# A helical minibinder on the strands of a sugar binding domain

A leucine lay at the centre of the site, projecting from a strand where both helices of the starting binder reached it. Nearby were an acidic stretch and a loop bearing a pair of prolines. The target was a glycosyl hydrolases family 2 sugar binding domain-containing protein from Planctomycetales, and the sequence used may be just one domain of it.

Target sequence: MHTIRLRGPWQYTPLAHTYWTSDGQSLETDTDVPPPGRLKLPADWSSELGAEFRGKVLFQRTFHRPTGLHENDVVQVQIDSVDALGTVYVNNNTVGEIPLGQSNLSFEIQQHLEATNLLEILVDLPAIDDSSAPLPRPNRAPDQAGGITGEVQLNIIES

Starting minibinder, 64 residues: GEDEDDDLLEALAWAEAILAFFARQYARAERQGKLRNARNRRKMLRRLRRYLRIIRQILERARQ

Co-folded model of the target and the binder:
């Protein structure tokens, strides 16, 4: 198994502020969001958006098809940690979700690979005003920002 | 020059990705029948306007 870490700057784009409802849904508001930028991962977004930002942020990184891939090799994207909720896309295909409290998840992507690829991770840390919302819920302390807080890597598994 | 052209092409790629993301959200909402409700249609229009504002910012930065 070969591992390629997708470090360095990622494009981040805040897409919406969100709030967590009493029935366990994340809903968007129309409030304007901060501008997009770049952020080296792993990181939380505190340096760029402030620790208090609550909402959806789309992280985007391109990568080239790994060299030396054989037809039957498996390629996974592994995401060690997000805060708090994630959805993962490769080349406009949804490849998986990162539920609350889950870590070190891997998603097979070899069926979606092209010569140049776009990896997207939508991270949602909604605001929670109502402490009576049922558990589990994606709340964080006011000084705890969201983000992609663990490594993102490609695993190449020869068959 | 040529470096500015490369920055603009990259920004256009980011913008296209954001529009593709919106298109997927729209298609899901349509399949779920949610767009029969006027309130949901207005929410999708507001989301699109917000994404277009974001894209404008990306393109403006590439021109700087």
């Amino acid at each position: 198994m070969h591992t390629i870490r997708l470090r360095g700057p990622w494009q981040y784009t805040p897409l919406a502020h969100t709030y967590w409802t009493s029935d366990g849904q994340s809903l968007e508001t129309d409030t304007d969001v901060p501008p997009p930028g770049r952020l080296k991962l792993p990181a939380d977004w505190s340096s760029e958006l402030g620790a208090e930002f609550r909402g959806k942020v789309l992280f985007q990184r391109t990568f080239h098809r790994p060299t030396g891939l054989h037809e039957n090799d498996v390629v996974q994207v592994q995401i060690d940690s997000v805060d708090a909720l994630g959805t993962v896309y490769v080349n406009n295909n949804t490849v998986g979700e990162i539920p609350l409290g889950q870590s070190n998840l891997s998603f097979e992507i070899q069926q979606h690979l092209e010569a140049t690829n776009l990896l997207e991770i939508l991270v949602d840390l909604p605001a929670i005003d109502d402490s009576s919302a049922p558990l589990p819920r994606p709340n964080r302390a006011p000084d705890q920002a969201g983000g992609i807080t663990g490594e993102v890597q490609l695993n190449i598994i020869e068959s | 020059g040529e470096d500015e052209d490369d920055d603009l092409l990259e920004a256009l790629a980011w913008a296209e990705a954001i529009l593709a993301f919106f298109a997927r959200q729209y298609a899901r909402a349509e399949r779920q029948g949610k767009l029969r409700n006027a309130r949901n249609r207005r929410k999708m229009l507001r989301r699109l306007r917000r994404y277009l504002r974001i894209i404008r910012q990306i393109l403006e930065r590439a021109r700087q």

All structures and binding outcomes here were model predictions, and experiments might show something different. In each round, a script made several replacements in the best binder so far, called the incumbent.

## The acidic stretch and the strand face

Round 1 made the replacements E10K, R50E and I54F. Binder E10 had formed a salt bridge with target R38. R50 had paired with target E28 and D30 and hydrogen-bonded to the backbone of L15 and T29, while I54 had rested on target L15, V33 and P36. Applied to the incumbent, the set was predicted to disfavor binding strongly, and it was dropped. No reliable bound arrangement emerged. Both charge reversals probably set like charges against each other, and the phenylalanine may have added crowding.

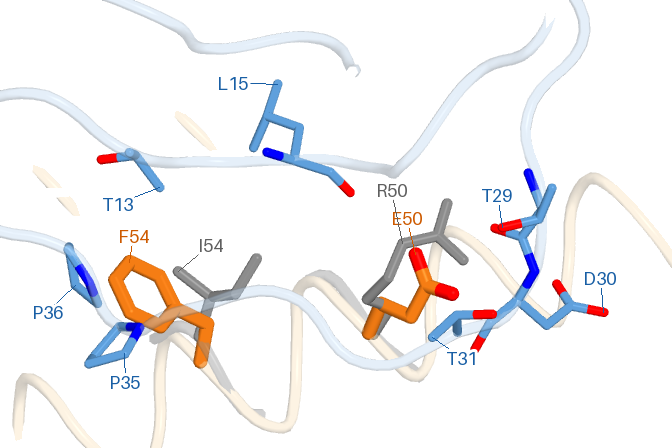
I54F and R50E laid onto the earlier pose near target L15, D30 and P36, with old side chains gray, new ones orange and target residues blue. Throughout, dashed lines are the polar contacts of just the one model drawn; the discussion ignores those that don't recur across predictions.

Round 2 combined W14Q, I18V and R61Q. Binder W14 had lain against target Q11 and Q60, I18 against target T13, and R61 against target P36, whose backbone it also hydrogen-bonded. The replacements appeared to have little effect on modelled binding, so the starting design stayed. Q14 hydrogen-bonded to target Q11, V18 grazed target T13 and L15, and Q61 kept the arginine's contacts. New polar contacts may have offset the reduced packing.

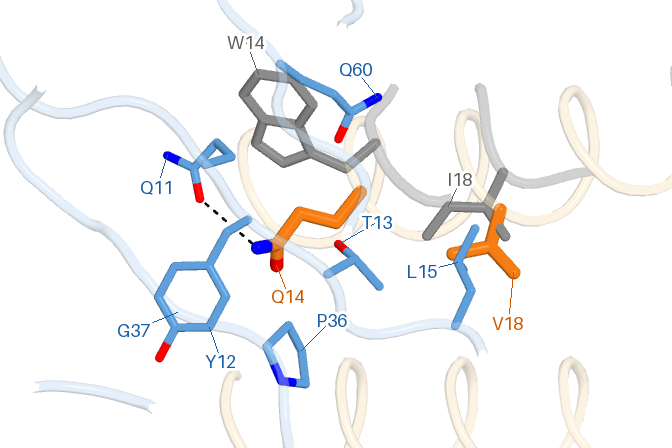
W14Q and I18V beside target Q11, T13, L15 and Q60.

Round 3 paired W14I with R61Q, again replacing the tryptophan on target Q11 and Q60 and the arginine on target P36. The pair left the design a far stronger predicted binder, and it became the incumbent. I14 kept the packing and added a hydrogen bond from its backbone to target Q60. Q61 still bonded to the backbone of target P36, while binder E10 moved from target R38 to T62. A compact residue at 14 plausibly let helix 1 settle against the strands, although neither replacement was tested alone.

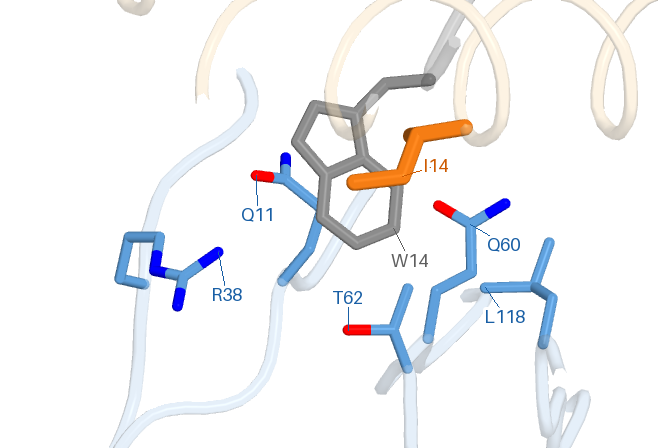
W14I among target Q11, R38, Q60 and T62.

## The proline loop and the central leucine

Round 4 introduced I54V and Q61M. In the incumbent, I54 had touched target T13, and Q61 had bonded to the backbone of target P36. The pair was worth a look because it greatly impaired predicted binding, and it was not kept. V54 still reached target T13 and also met P36, but M61 only brushed target Q11 and P36. Methionine could not supply the hydrogen bond, though the shorter side chain at 54 may also have mattered.

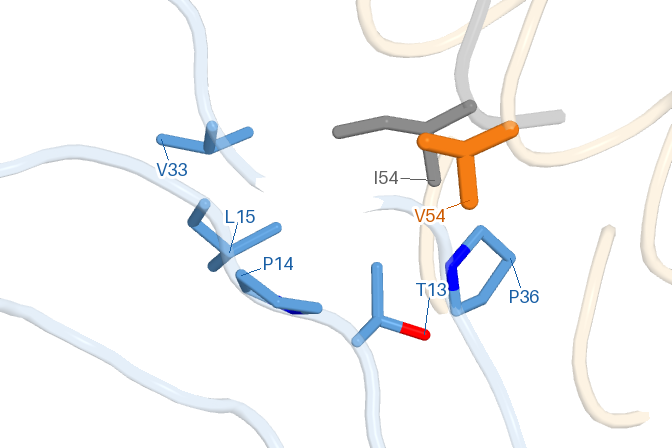
I54V near target T13, L15, V33 and P36.

Round 5 brought A13K, I18K and A20G. All three old residues had made only light contact: A13 with target L118, I18 with target T13, L58 and Q60, and A20 with target N92. With these in place, the binder was predicted to fall far short of the incumbent and could not be placed reliably on the target. Lysines may have been too long and too costly to bury there, and glycine may have loosened the helix.

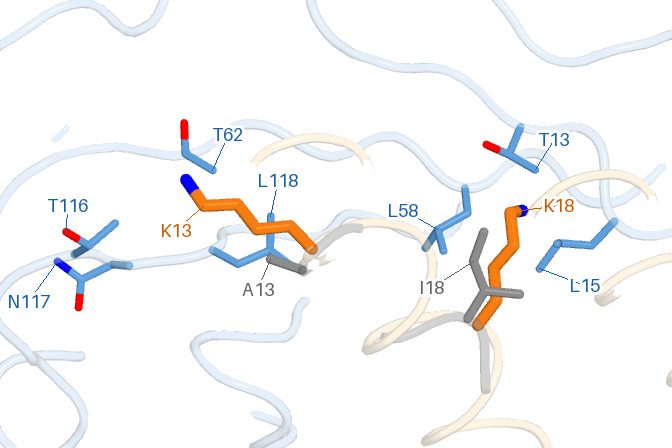
I18K and A13K laid onto the earlier pose near target T13, L58, T62 and L118.

Round 6 made R47A, R50V and Y51M. Both arginines had formed salt bridges with target E28. R50 had also touched target V33 and bonded to the backbone of target L15, the residue on which binder Y51 leaned. Computed against the incumbent, the outcome was strongly negative for binding, with no dependable complex. The new side chains could neither balance the acidic stretch nor donate hydrogen bonds, which probably removed an anchor for helix 2.

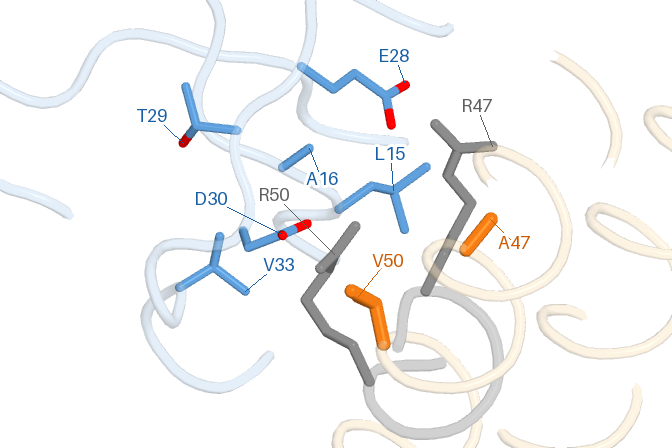
R50V and R47A with target L15, E28, D30 and V33.

## Across the strands to the proline loop

Round 7 joined E10D to F21W. Binder E10 had touched and hydrogen-bonded to target T62, and F21 had sat among target L15, Y89 and L122. Applied to the incumbent, the pair sharply disfavored modelled binding. D10 lost the hydrogen bond, W21 added target L58 to its neighbors, and binder R50 lost its salt bridge to target E28. The larger ring may have displaced the binder, or the shorter acid may have lacked reach.

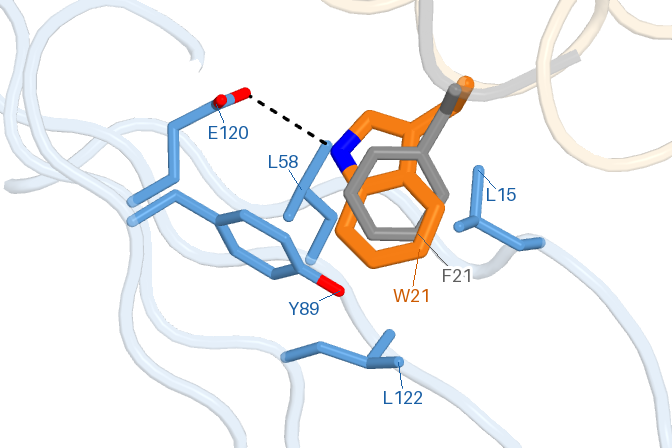
F21W among target L15, L58, Y89 and L122.

Round 8 tested I14Y and I58N. Binder I14 had packed against target Q11 and Q60, with its backbone bonded to Q60, and I58 had covered target P36. The replacements appeared to impair predicted binding severely. The binder shifted, Y14 met target Q11 and P36 instead of Q60, and N58 stayed on target P36. Renewed bulk at 14 may have unseated helix 1, and an amide was probably a poor partner for the nonpolar proline ring.

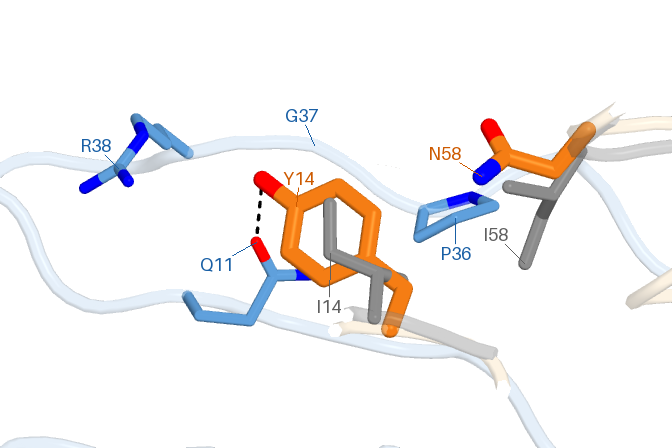
I14Y and I58N near target Q11, P36 and R38, with the old binder laid onto the new pose.

Round 9 made I58V and Q61F, at residues that had respectively packed against target P36 and bonded to its backbone. They left the design an about equally good predicted binder, and the incumbent stayed. V58 held on to target P36, while F61 lay across target G37 and R38. Valine seemed an adequate nonpolar substitute, and the ring's packing may have compensated for the missing hydrogen bond.

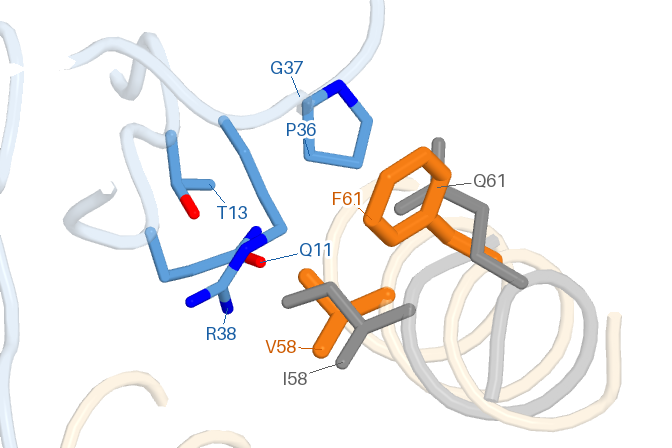
Q61F and I58V beside target P36, G37 and R38.

Round 10 combined R53Y, Q57R and I58S. Binder R53 had paired with target D32, Q57 had lain on target P35 and P36, and I58 on P36. The set merited a look because it impaired computed binding. Y53 scarcely reached target D32, R57 bonded to the backbone of target V33, and S58 had no lasting contact. Binder I14 also lost target Q60. Uncovering the prolines and giving up the D32 salt bridge probably outweighed the contacts gained by binder R24.

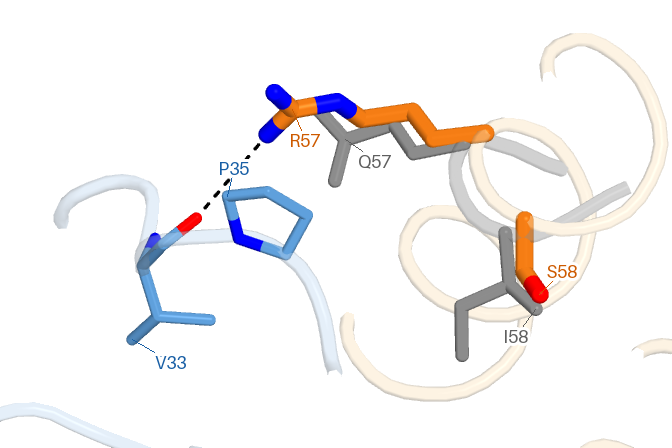
Q57R and I58S near target V33 and P35, with the old binder laid onto the new pose.

## The margins and the surface around target Q60

Round 11 introduced A15I, R36K and Q61R. Binder A15 and R36 had no persistent target contact, while Q61 had bonded to the backbone of target P36. With these in place, the binder greatly underperformed the incumbent in the prediction. I15 and K36 stayed off the target, R61 only skimmed target P36, and binder I14 lost its backbone bond to target Q60. The lost bonds may have contributed, but arginine at 61 had reached that proline's backbone in the starting design, so the cause was unclear.

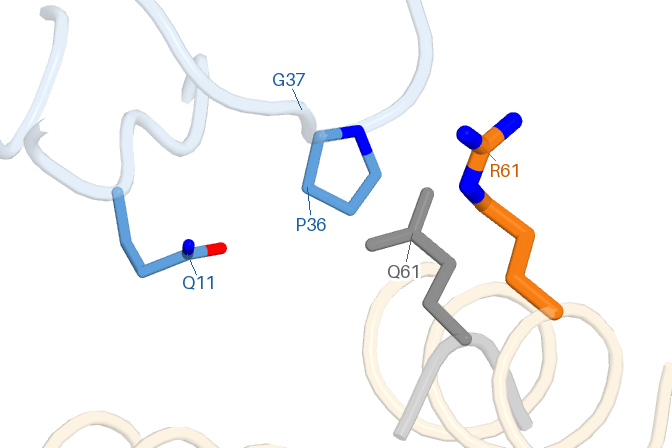
Q61R next to target Q11, P36 and G37.

Round 12 brought A17G, R36E and L45E. Binder A17 had lightly touched target Q60, N92, L118 and E120, while R36 in the binder's loop and L45 in helix 2 had no lasting target contact. The computed outcome against the incumbent was positive for binding, and all three were carried forward. G17 made only faint contact, and neither glutamate engaged the target. Binder I54 gained target P36 and I58 gained target Q11, though R53 lost its salt bridge. Glycine may have allowed a closer fit, but the contacts did not clearly explain the gain.

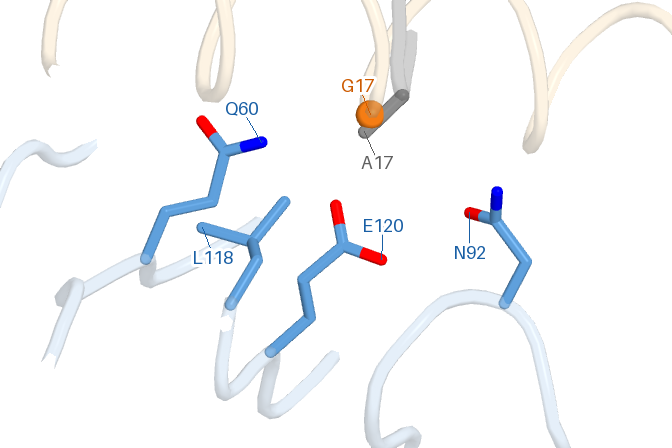
A17G opposite target Q60, N92, L118 and E120.

Round 13 made E10Q and I14N. Binder E10 had hydrogen-bonded to target T62, and I14 had kept its packing on target Q11 and Q60 and its backbone bond to Q60. Applied to the incumbent, the pair was roughly neutral for predicted binding and was not adopted. Q10 and N14 preserved all of those contacts. This suggested that position 10 did not need a charge, and that size mattered more than hydrophobicity at 14.

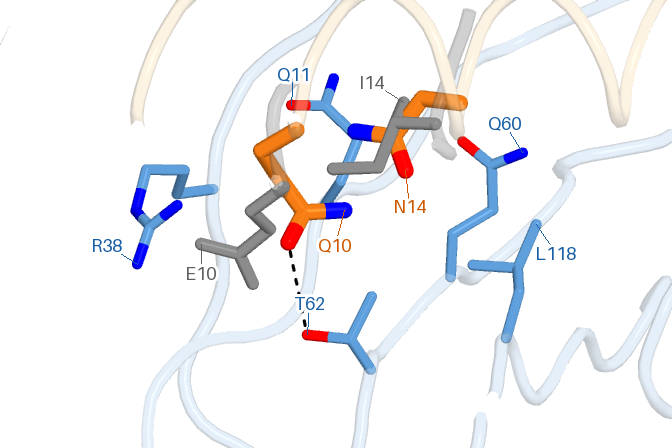
I14N and E10Q with target Q11, Q60 and T62.

## The patch around target Y89

Round 14 paired R24M with I58T. Binder R24 had leaned on target Y89, and I58 on target Q11 and P36. The pair appeared to impair modelled binding. M24 still met target Y89, while T58 hydrogen-bonded to target Q11 but left P36. As in rounds 8 and 10, a polar residue at 58 accompanied a decline, although losing the positive charge near target E120 could also have contributed.

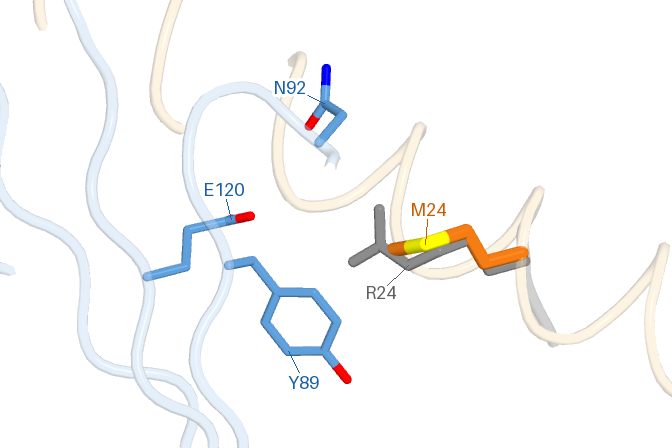
R24M near target Y89, N92 and E120.

Round 15 tested I18V and F21Q. Binder I18 had grazed target T13, L58, Q60 and E120, and F21 had packed against target L15, Y89 and L122. The replacements left the design a stronger predicted binder, and it became the incumbent. V18 settled on target L15, and Q21 lay against target L15, L58 and Y89. Binder R24 and R50 gained hydrogen bonds to the backbones of target N92 and T29 respectively, although I54 and I58 lost some packing. Smaller side chains plausibly fitted the strands better, consistent with round 7, but neither could be credited alone.

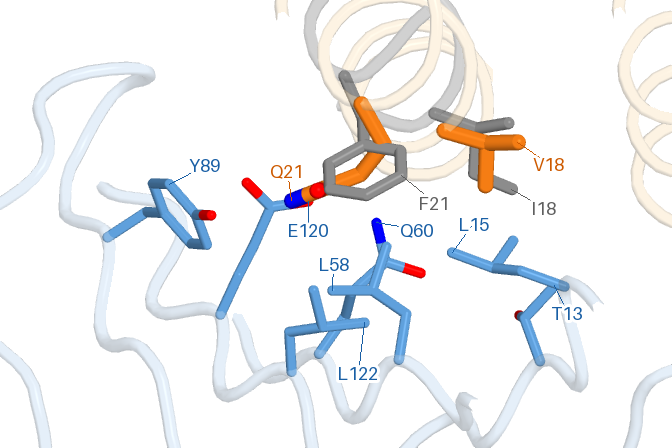
F21Q and I18V among target T13, L15, L58, Y89 and L122.

## The acidic stretch and the surface around target L118

Round 16 made R47Y and R50M. Binder R47 had packed and paired with target E28, while R50 had bridged target E28 and D30 and bonded to the backbone of L15 and T29. The pair deserved a look because it weakened predicted binding, and it was dropped. Y47 found backbone hydrogen bonds to target E28 and T29, but M50 hardly reached the target, and binder I54 lost target L15 and V33. The tyrosine's contacts apparently could not make up for the arginines' charge pairing.

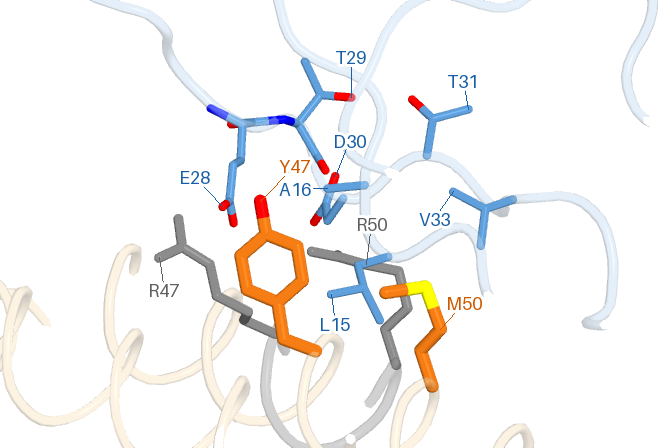
R50M and R47Y beside target L15, E28, T29 and D30.

Round 17 combined G17M and Q57N. Binder G17 had made glancing contact with target L58, Q60, L118 and E120, and Q57 had rested on target P35 and P36. With both in place, the binder was predicted to underperform the incumbent. M17 packed against target N92, L118 and E120, while N57 lost steady contact. Asparagine was probably too short for the prolines, and methionine may have crowded a close approach.

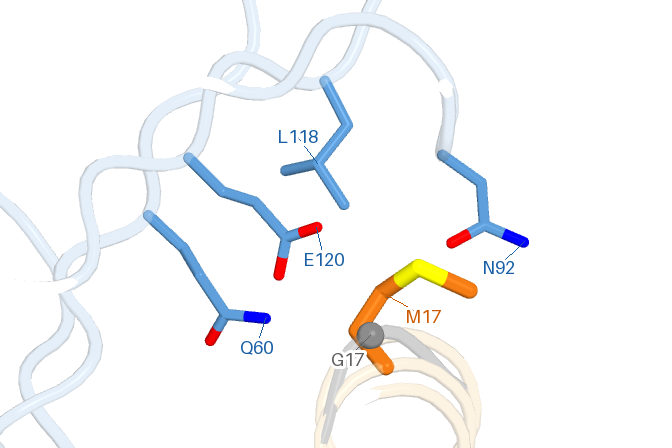
G17M facing target Q60, N92, L118 and E120.

## The whole interface

The best design came from round 15 and carried W14I, A17G, I18V, F21Q, R36E, L45E and R61Q. It was predicted to bind far better than the start, with a confidently modelled interface.

Final sequence: GEDEDDDLLEALAIAEGVLAQFARQYARAERQGKLENARNRRKMERRLRRYLRIIRQILEQARQ

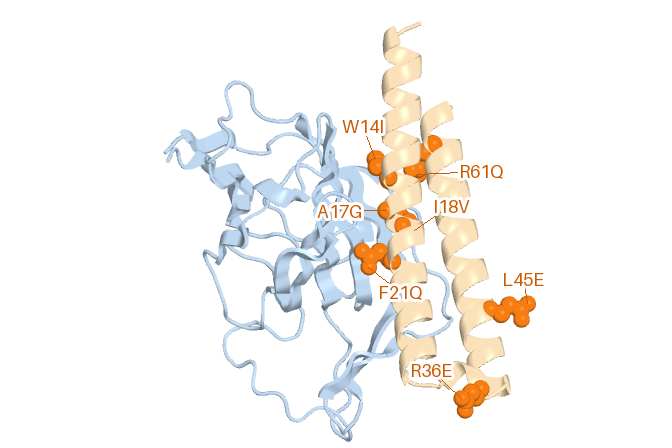
The final complex, with the target pale blue, the binder pale orange and side chains that differ from the start shown as orange spheres.

Because replacements always came in groups, preferences at single positions remained inferences. On binder helix 1, the predictions favored compact side chains against the strands. That meant isoleucine or asparagine at 14, with its backbone bonded to target Q60, and glycine at 17. Valine at 18 and glutamine at 21 suited target L15, with arginine at 24 beside target Y89 and N92.

On helix 2, they favored arginines at 47 and 50 for target E28 and D30, flanked by binder R46 and R53, with Y51 and I54 covering target L15. The target's prolines were best served by glutamine at 57, isoleucine or valine at 58, and glutamine at 61, where phenylalanine also seemed tolerated.

The predictions disfavored designs that removed or reversed the charge at binder position 50, put lysines against the strands, added bulk at 14, 17 or 21, or made 58 polar.